Researcher: The target is a putative addiction module antidote protein from Pseudomonadota, possibly just one domain of it: MKKEKFSRLDPAEFLETEEEMRLYLQITLEENGIKSFQRALGTVARARGMNELAEKTGLGRQNLYKALTEEANPKIETISKVVEALGMKLTVSA

The starting antibody Fv, with its heavy chain (HC) and light chain (LC) each numbered sequentially, is: VH: EVQLQQSGAELVKPGSSVKISCKTSGDKSDNSLYNWVKQSHGKSLEWIGNILPRSGRTRYNQKFKGKATLTVDKSSSTAYIQLNSLTSEDSAVYYCARLVAENLFLLLVSILYWGQGTTLTVSS VL: DIVMTQSPASLSASVGDTVTITCRASEFIDKELTWYQQKQGGSPQLLVYAANNLADAVPSRFSGSGSGTQFSLKINRLQPEDFGTYYCQHSFGGQYAFGGGTKLEIK

The two are predicted to dock like this:
């Protein structure tokens, strides 16, 4: 059977641990920039469970999904709330 | 060459159980995901659930909880679906589809393979 | 659960026509939508992934579009080999659901 190459991988199905999710986010930001990181937060939100994340951030489930796309322009406050709800912190290094 | 070979057609009586296999040859990647899909005659495709062999994690369509049980044997690269308490509504073609991720941490290619389907007939 | 509503359920068209099949999600699914073609007696075959990316070896007369909740598959210059059933499928939120299918018959 000939293999078919297709699609951008959606890692949500394969991410199981907090360490895997953290590495995915870090690598995506480092290699692919802020809009890809924004999308990757959506992927991790789906992997962890969006209802739990909506409760922790105080944001609506559908609003979270829409905010965490490449095309969206969410406030930095929204991004910060999501990152903190995932048990992480935004940092700046030189 | 990667192939997904499903077990043969089954004719069974109502109330019984059946186990359908899906064996992958040519690739033993741990970054794979088996999906199971039902197609009743003349009707649409229905997603049943999936299983991630690396950890055994399963996810199910709510409609099929209690009806279907997904397992995998990593050593033989074989995924299984067991269907219980069969009725005529369970008569369908059952497909496995295997998604393989080549790199989890970059936006990269996944490869999809389909089995040939297994016809299940539940008849008195 | 996110429900996929696909239309039309069936469609009759001539070789050379342009046809459009639509799919609507009951909730936001971003671009996590896949189109399949299933010919009689065969397994589903991938046509379009992530709403608008053609799978390998799919002719350019096929195109997918949409995001959010509204999606379309367009087939230009319909060929005899395009006969079959087309399905949309979402993969959003760790769940999957198919649309009801569109049977395309060539006159």
């Amino acid at each position: 059977m000939k293999k078919e190459k297709f699609s951008r991988l959606d890692p949500a199905e394969f991410l199981e641990t907090e360490e895997e999710m953290r590495l995915y986010l870090q690598i995506t930001l480092e290699e692919n920039g802020i809009k890809s990181f924004q999308r990757a937060l959506g992927t991790v939100a789906r992997a962890r469970g969006m209802n739990e994340l909506a409760e922790k951030t105080g944001l609506g489930r559908q609003n979270l999904y829409k905010a965490l796309t490449e095309e969206a322009n969410p406030k930095i406050e929204t991004i910060s709330k999501v990152v903190e709800a995932l048990g992480m912190k935004l940092t700046v290094s030189a | 060459e990667v192939q997904l070979q499903q077990s043969g057609a089954e004719l069974v009586k109502p109330g019984s159980s059946v186990k359908i296999s899906c064996k992958t040859s040519g690739d033993k990647s741990d970054n794979s995901l088996y999906n199971w899909v039902k197609q009743s005659h003349g009707k649409s495709l229905e997603w049943i659930g999936n299983i991630l062999p690396r950890s055994g994690r399963t996810r199910y369509n709510q409609k099929f909880k209690g009806k279907a049980t997904l397992t995998v044997d990593k050593s033989s690269s074989t995924a299984y679906i067991q269907l219980n308490s069969l009725t005529s509504e369970d008569s369908a073609v059952y497909y496995c589809a295997r998604l393989v991720a080549e790199n989890l941490f970059l936006l990269l290619v996944s490869i999809l393979y389909w089995g040939q389907g297994t016809t299940l007939t539940v008849s008195s | 659960d996110i429900v996929m509503t696909q239309s039309p359920a069936s469609l009759s068209a001539s070789v050379g026509d342009t046809v459009t099949i639509t799919c609507r999600a009951s909730e936001f699914i971003d671009k996590e939508l896949t189109w399949y073609q299933q010919k009689q007696g065969g397994s589903p075959q991938l046509l379009v992934y992530a709403a608008n990316n053609l799978a390998d070896a799919v002719p350019s007369r096929f195109s997918g579009s949409g995001s959010g909740t509204q999606f379309s598959l367009k087939i230009n210059r319909l060929q005899p080999e395009d006969f079959g059933t087309y399905y949309c499928q979402h993969s959003f939120g760790g769940q999957y659901a198919f649309g009801g299918g569109t049977k395309l018959e060539i006159k």

Modeller: All structures and effects here come from a prediction model, and real binding may differ.

Researcher: The first variant has HC Leu108 to Phe in CDR-H3 and LC Gly93 to Thr in CDR-L3. What happens?

Modeller: The pair is predicted to boost binding and becomes the current lead. HC Leu108 grazes target Ser7 and Leu9, while Phe grazes Ser7 and Arg8. At LC 93, a faint contact shifts from target Arg46 to Tyr65. Such light contacts don't explain the gain, and neither replacement can be credited alone.

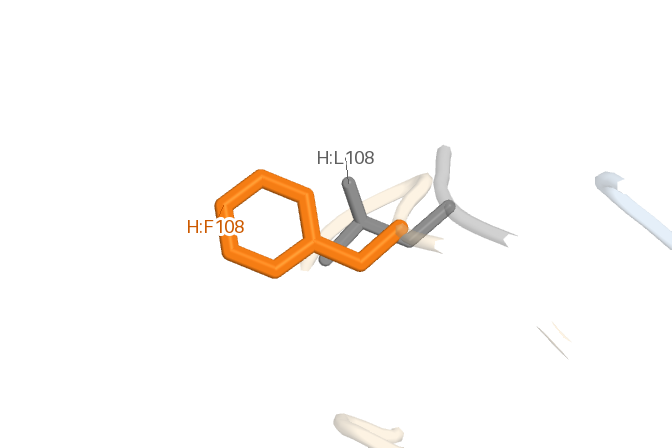
HC Leu108 to Phe, with the old side chain gray and the new one orange; target residues, blue in close-ups, are too distant to appear here. The close-ups each come from a single predicted structure, whose polar contacts are dashed; the description keeps to bonds found in a majority of the models.

Researcher: What about HC Ile111 to Thr in CDR-H3, with LC Gln95 to Ser in CDR-L3?

Modeller: This is also predicted to boost binding, so both carry forward into the current lead. HC Thr111 rests against target Lys3 as Ile did, and LC 95 makes no lasting contact either way. Nearby, LC Tyr96 gains a hydrogen bond to target Glu13. The benefit may be indirect, with a smaller neighbour letting that tyrosine settle.

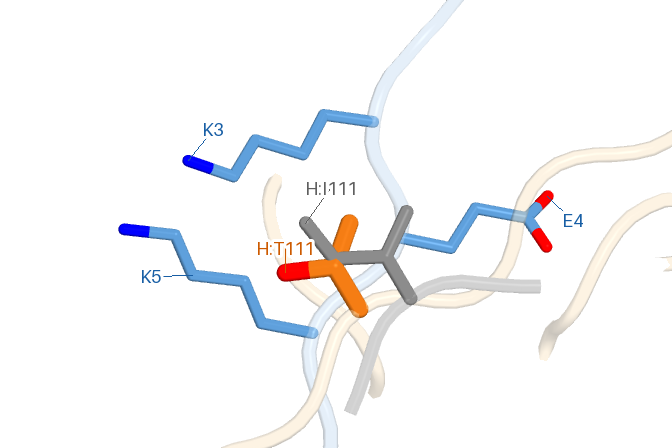
HC Ile111 to Thr, with target Lys3, Glu4 and Lys5.

Researcher: How do HC Leu99 to Ala and HC Ser110 to Gly fare, both in CDR-H3?

Modeller: They are predicted to diminish binding, and neither is kept. HC Leu99 lies against target Phe14, a ring that Ala can hardly reach. HC Ser110 shares a backbone hydrogen bond with target Phe6, whereas Gly only brushes Leu9. Glycine has the same backbone groups, so its flexibility may be what undoes that pairing. Either loss could matter.

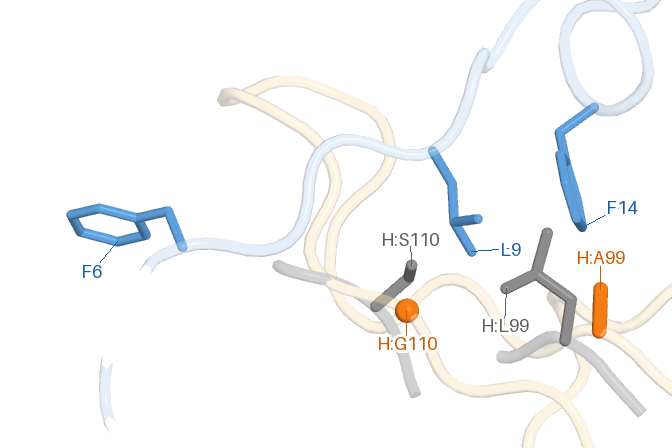
HC Leu99 to Ala and HC Ser110 to Gly, with target Phe6, Leu9 and Phe14.

Researcher: And HC Leu99 to Tyr, together with HC Thr111 to His?

Modeller: That combination is predicted to diminish binding, so the current lead stands. HC Tyr99 meets target Leu9 instead of Phe14, and HC His111 trades target Lys3 for Phe6. HC Ser110 gains a hydrogen bond to the target's Leu9 backbone, and LC Leu46 reaches target Ser7. These additions apparently fail to compensate, perhaps because leucine's fit against target Phe14 is worth more.

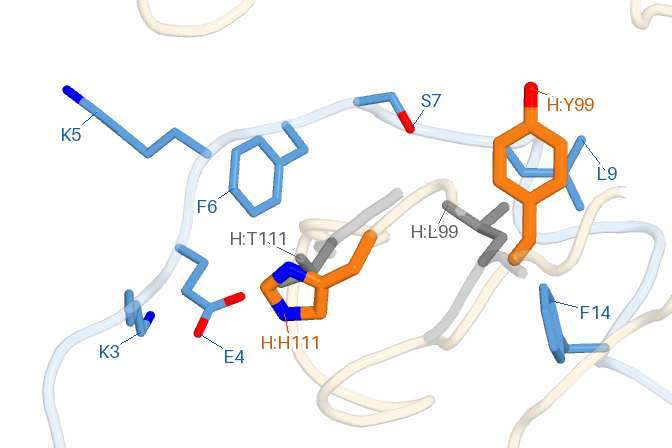
HC Leu99 to Tyr and HC Thr111 to His, with target Lys3, Phe6, Leu9 and Phe14.

Researcher: Elsewhere in CDR-H3, what comes of HC Phe105 to Trp and HC Phe108 to Pro?

Modeller: Predicted binding is about the same, and they are not adopted. HC Trp105 keeps phenylalanine's contacts with target Leu23 and Ile27 and adds Glu20. In this comparison HC Phe108 has a backbone hydrogen bond with target Arg8. Proline, which lacks an amide hydrogen, loses it and skims target Phe6 through Leu9. A gain and a loss may cancel, or both may be minor.

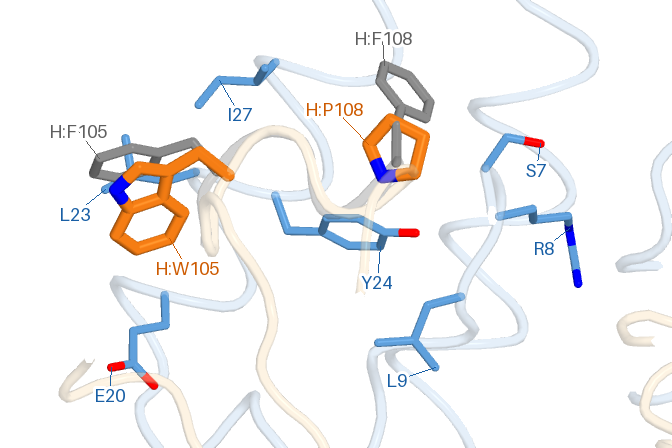
HC Phe105 to Trp and HC Phe108 to Pro, with target Arg8, Glu20, Leu23 and Ile27.

Researcher: Suppose the replacements are HC Phe105 to Thr and HC Thr111 to Gln.

Modeller: Binding is predicted to hold roughly steady, leaving the current lead in place. HC Thr105 gives up target Leu23 and only grazes Ile27, while HC Gln111 loses target Lys3. Since both larger and smaller residues are tolerated at HC 105, that hydrophobic contact seems less important than it looks.

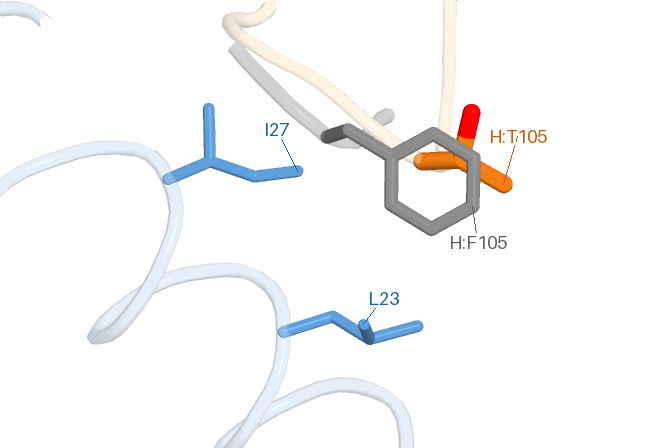
HC Phe105 to Thr, with target Leu23 and Ile27.

Researcher: What about HC Asn50 to Lys in CDR-H2, with HC Val109 to Leu in CDR-H3?

Modeller: This variant is predicted to diminish binding sharply and is dropped. HC Lys50 turns asparagine's hydrogen bond with target Glu13 into a salt bridge. However, HC Arg57 loses its salt bridge and backbone hydrogen bond to that same glutamate, and HC Leu52 loses target Phe14. HC Leu109 sits more firmly against target Phe6 than Val did, and HC Ser110 bonds to the target's Leu9 backbone. My inference is that lysine crowds a site already supplied with positive charge, though its effect isn't isolated.

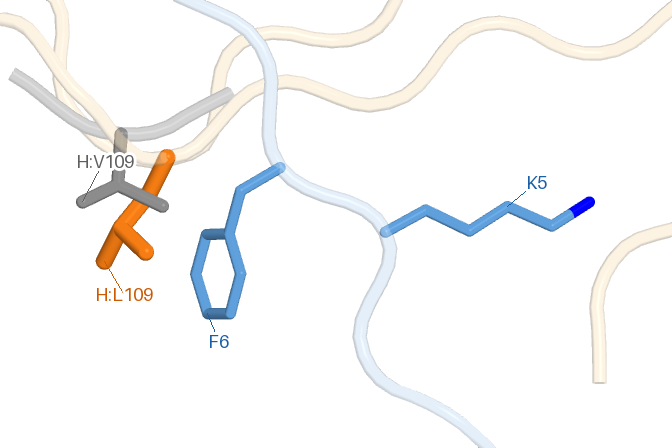
HC Val109 to Leu, with target Lys5 and Phe6.

Researcher: How does HC Leu99 to Tyr do when paired with LC Thr93 to Ala?

Modeller: The pairing is predicted to diminish binding and is set aside. HC Tyr99 again leaves target Phe14, this time for Ser7 and Leu9. HC Leu33 also loses target Phe14, HC Asn50 its hydrogen bond to target Glu13, and HC Arg54 its salt bridge to target Glu20. LC Glu32 and Leu46 pick up target Arg8 and Ser7 respectively, while LC 93 stays peripheral. Tyrosine is common to both setbacks, suggesting that its bulk disturbs the fit around target Phe14.

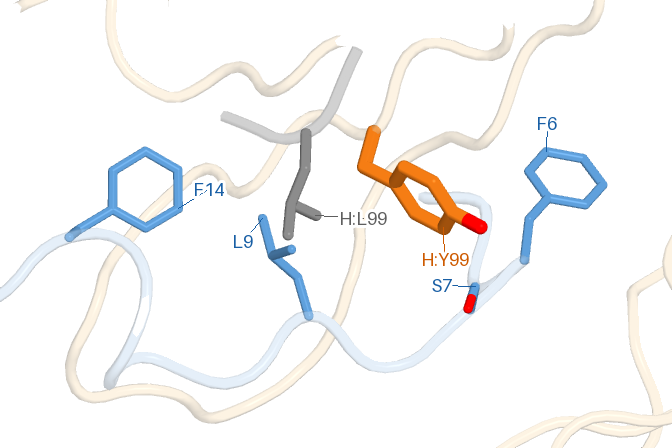
HC Leu99 to Tyr, with target Ser7, Leu9 and Phe14.

Researcher: In CDR-L3, what follows from LC Phe92 to Trp and LC Thr93 to Ser?

Modeller: Together they are predicted to diminish binding, so neither carries forward. LC Trp92 lies against target Arg46 and Tyr65 just as Phe does, keeping the backbone hydrogen bond to Arg46. LC Ser93 loses only a faint touch on target Tyr65. The contacts leave the decline unexplained, although threonine's branched side chain might help shape the loop.

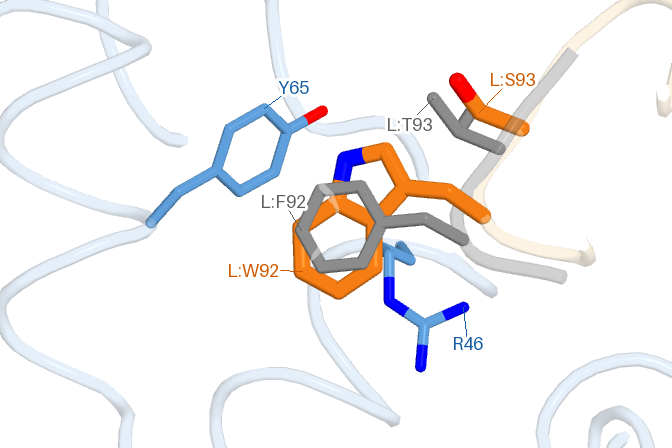
LC Phe92 to Trp and LC Thr93 to Ser, with target Arg46 and Tyr65.

Researcher: Consider HC Leu52 to Lys in CDR-H2 and HC Leu107 to Met in CDR-H3.

Modeller: These are predicted to diminish binding, and the current lead stays. HC Lys52 retains leucine's contacts with target Phe14 and Glu16, adding a hydrogen bond to the Phe14 backbone and a salt bridge to Glu16. But HC Arg54 loses those very interactions, so lysine seems merely to displace its neighbour. HC Met107 moves from target Pro11 to Arg8 and Tyr24, which may also contribute.

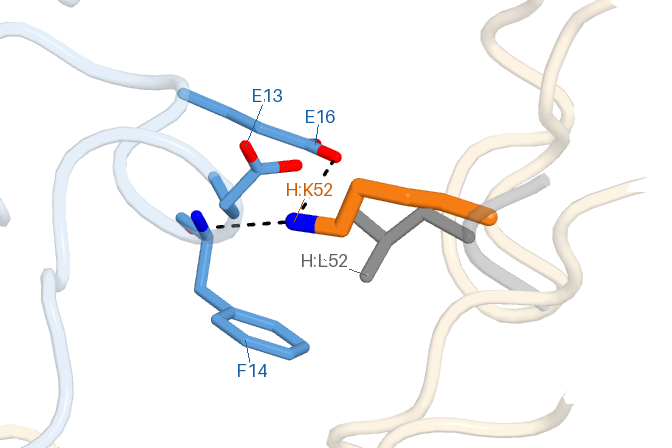
HC Leu52 to Lys, with target Glu13, Phe14 and Glu16.

Researcher: What do HC Leu107 to Gly and HC Val109 to Tyr do?

Modeller: Little change in binding is predicted, and the pair isn't kept. HC Gly107 gives up leucine's contact with target Pro11. HC Tyr109 settles against target Ser7, where Val only skimmed Lys5 and Phe6. The leucine may be dispensable, unless tyrosine is making up for it.

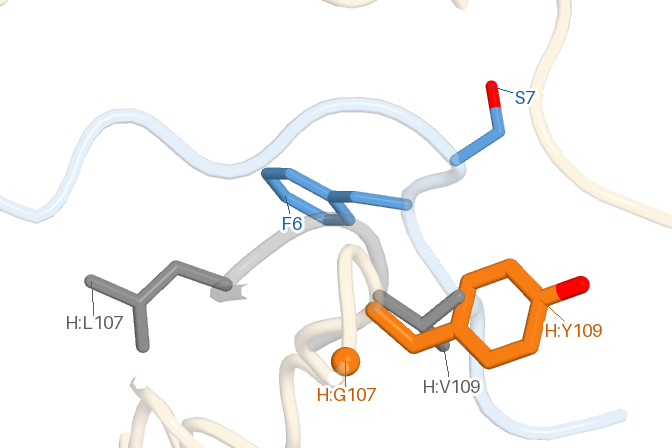
HC Leu107 to Gly and HC Val109 to Tyr, with target Phe6 and Ser7 and the old binder overlaid on the new pose.

Researcher: And HC Leu52 to Ile with HC Arg54 to Tyr, both in CDR-H2?

Modeller: They are predicted to diminish binding greatly and are discarded. HC Arg54 donates a hydrogen bond to the target's Phe14 backbone and forms salt bridges with Glu16 and Glu20, whereas Tyr makes no lasting contact. HC Ile52 keeps target Phe14 but loses Glu16, and LC Glu32 comes away from target Asp10. Removing a positive charge from this acidic patch is the likeliest cause, though Ile may share responsibility.

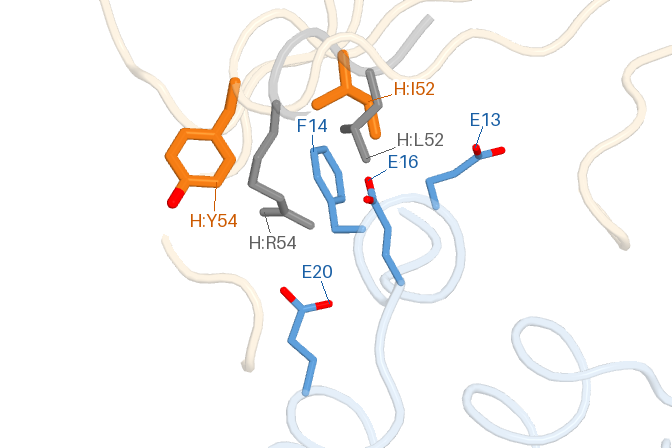
HC Leu52 to Ile and HC Arg54 to Tyr, with target Phe14, Glu16 and Glu20.

Researcher: What about HC Leu107 to Arg, plus LC Ser91 to Arg in CDR-L3?

Modeller: Predicted binding stays about level, so the current lead is retained. HC Arg107 finds no stable partner, and HC Phe108 takes over the contact with target Pro11. LC Ser91 brushes target Asp10 and Arg46, while Arg brushes only Arg46. Neither new charge forms a salt bridge, which may be why nothing is gained.

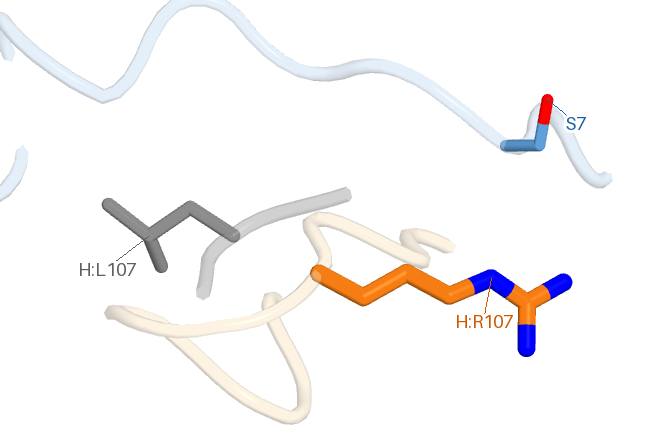
HC Leu107 to Arg, with target Ser7 and the old binder overlaid on the new pose.

Researcher: How does HC Leu107 to Gly fare with LC Glu32 to Tyr in CDR-L1?

Modeller: This variant is predicted to boost binding and takes over as the current lead. LC Glu32 has a salt bridge to target Arg39 but sits against the like-charged Asp10. Tyr gives up the bridge and removes that repulsion, lying against target Asp10 and Arg46 and hydrogen bonding to Arg46. HC Gly107 exchanges target Pro11 for a faint touch on Ser7. Glycine brought no gain in its earlier pairing, so tyrosine is the more plausible contributor, though it never appears alone.

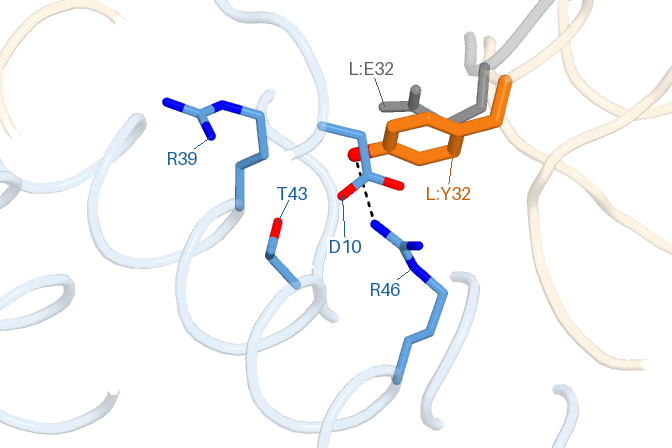
LC Glu32 to Tyr, with target Asp10, Arg39, Thr43 and Arg46.

Researcher: What happens with HC Thr111 to Ser and the framework replacement LC Tyr49 to Lys?

Modeller: Binding is predicted to be essentially unchanged, and neither is adopted. At HC 111, both side chains now only graze target Lys3 and Glu4. LC Lys49 replaces tyrosine's light contacts at target Lys5 and Ser7 with a salt bridge to Glu4, and LC Phe28 gains a backbone hydrogen bond to target Gln62. A salt bridge on the target's presumably mobile N-terminal stretch may be worth little.

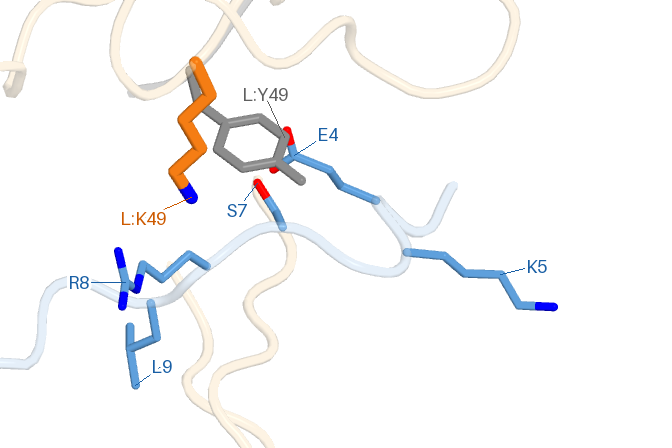
LC Tyr49 to Lys, with target Glu4, Lys5 and Ser7.

Researcher: Which design comes out best overall?

Modeller: The current lead, carrying HC Leu107 to Gly, Leu108 to Phe and Ile111 to Thr, with LC Glu32 to Tyr, Gly93 to Thr and Gln95 to Ser. Together these are predicted to boost binding greatly over the start, though the modelled interface is only moderately certain.

Its sequence is: VH: EVQLQQSGAELVKPGSSVKISCKTSGDKSDNSLYNWVKQSHGKSLEWIGNILPRSGRTRYNQKFKGKATLTVDKSSSTAYIQLNSLTSEDSAVYYCARLVAENLFLGFVSTLYWGQGTTLTVSS VL: DIVMTQSPASLSASVGDTVTITCRASEFIDKYLTWYQQKQGGSPQLLVYAANNLADAVPSRFSGSGSGTQFSLKINRLQPEDFGTYYCQHSFTGSYAFGGGTKLEIK

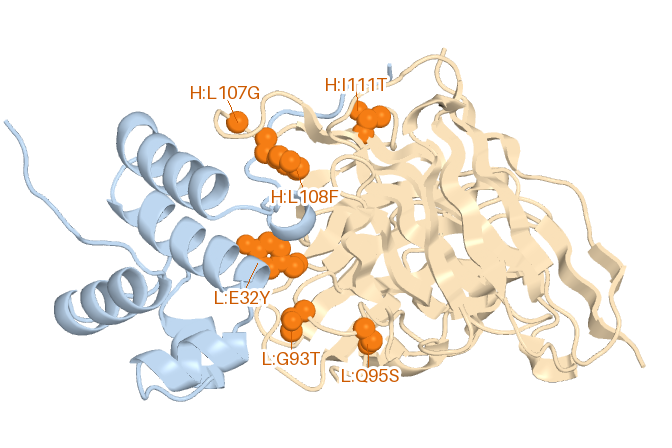
The whole final complex, with the target pale blue, the binder pale orange and side chains that differ from the start as orange spheres.

Researcher: So what does this target want from a binder?

Modeller: The predictions favor aliphatic side chains around target Phe14, supplied by HC Leu33, Leu52, Leu99, Ala101 and Leu104. The neighbouring acids suit hydrogen bond donors and well-placed arginines. HC Asn50, Arg57, Arg59 and LC Tyr96 engage target Glu13, HC Arg54 bridges target Glu16 and Glu20, and HC Ser55 also bonds to Glu16.

On the light chain they favor uncharged aromatics: LC Tyr32 by target Asp10 and Arg46, LC Phe92 against Arg46 and Tyr65, and LC Phe28 along Tyr65, Lys66 and Thr69. LC Glu27 and Lys31 pair with target Arg61 and Glu71 respectively. HC 105, 107 and 111 appear more forgiving.

Because replacements come in pairs, the cautions are inferences: avoid Ala or Tyr at HC 99, losing HC Arg54, an acid beside target Asp10, and lysines at HC 50 or 52, where a new salt bridge comes at the expense of an existing one.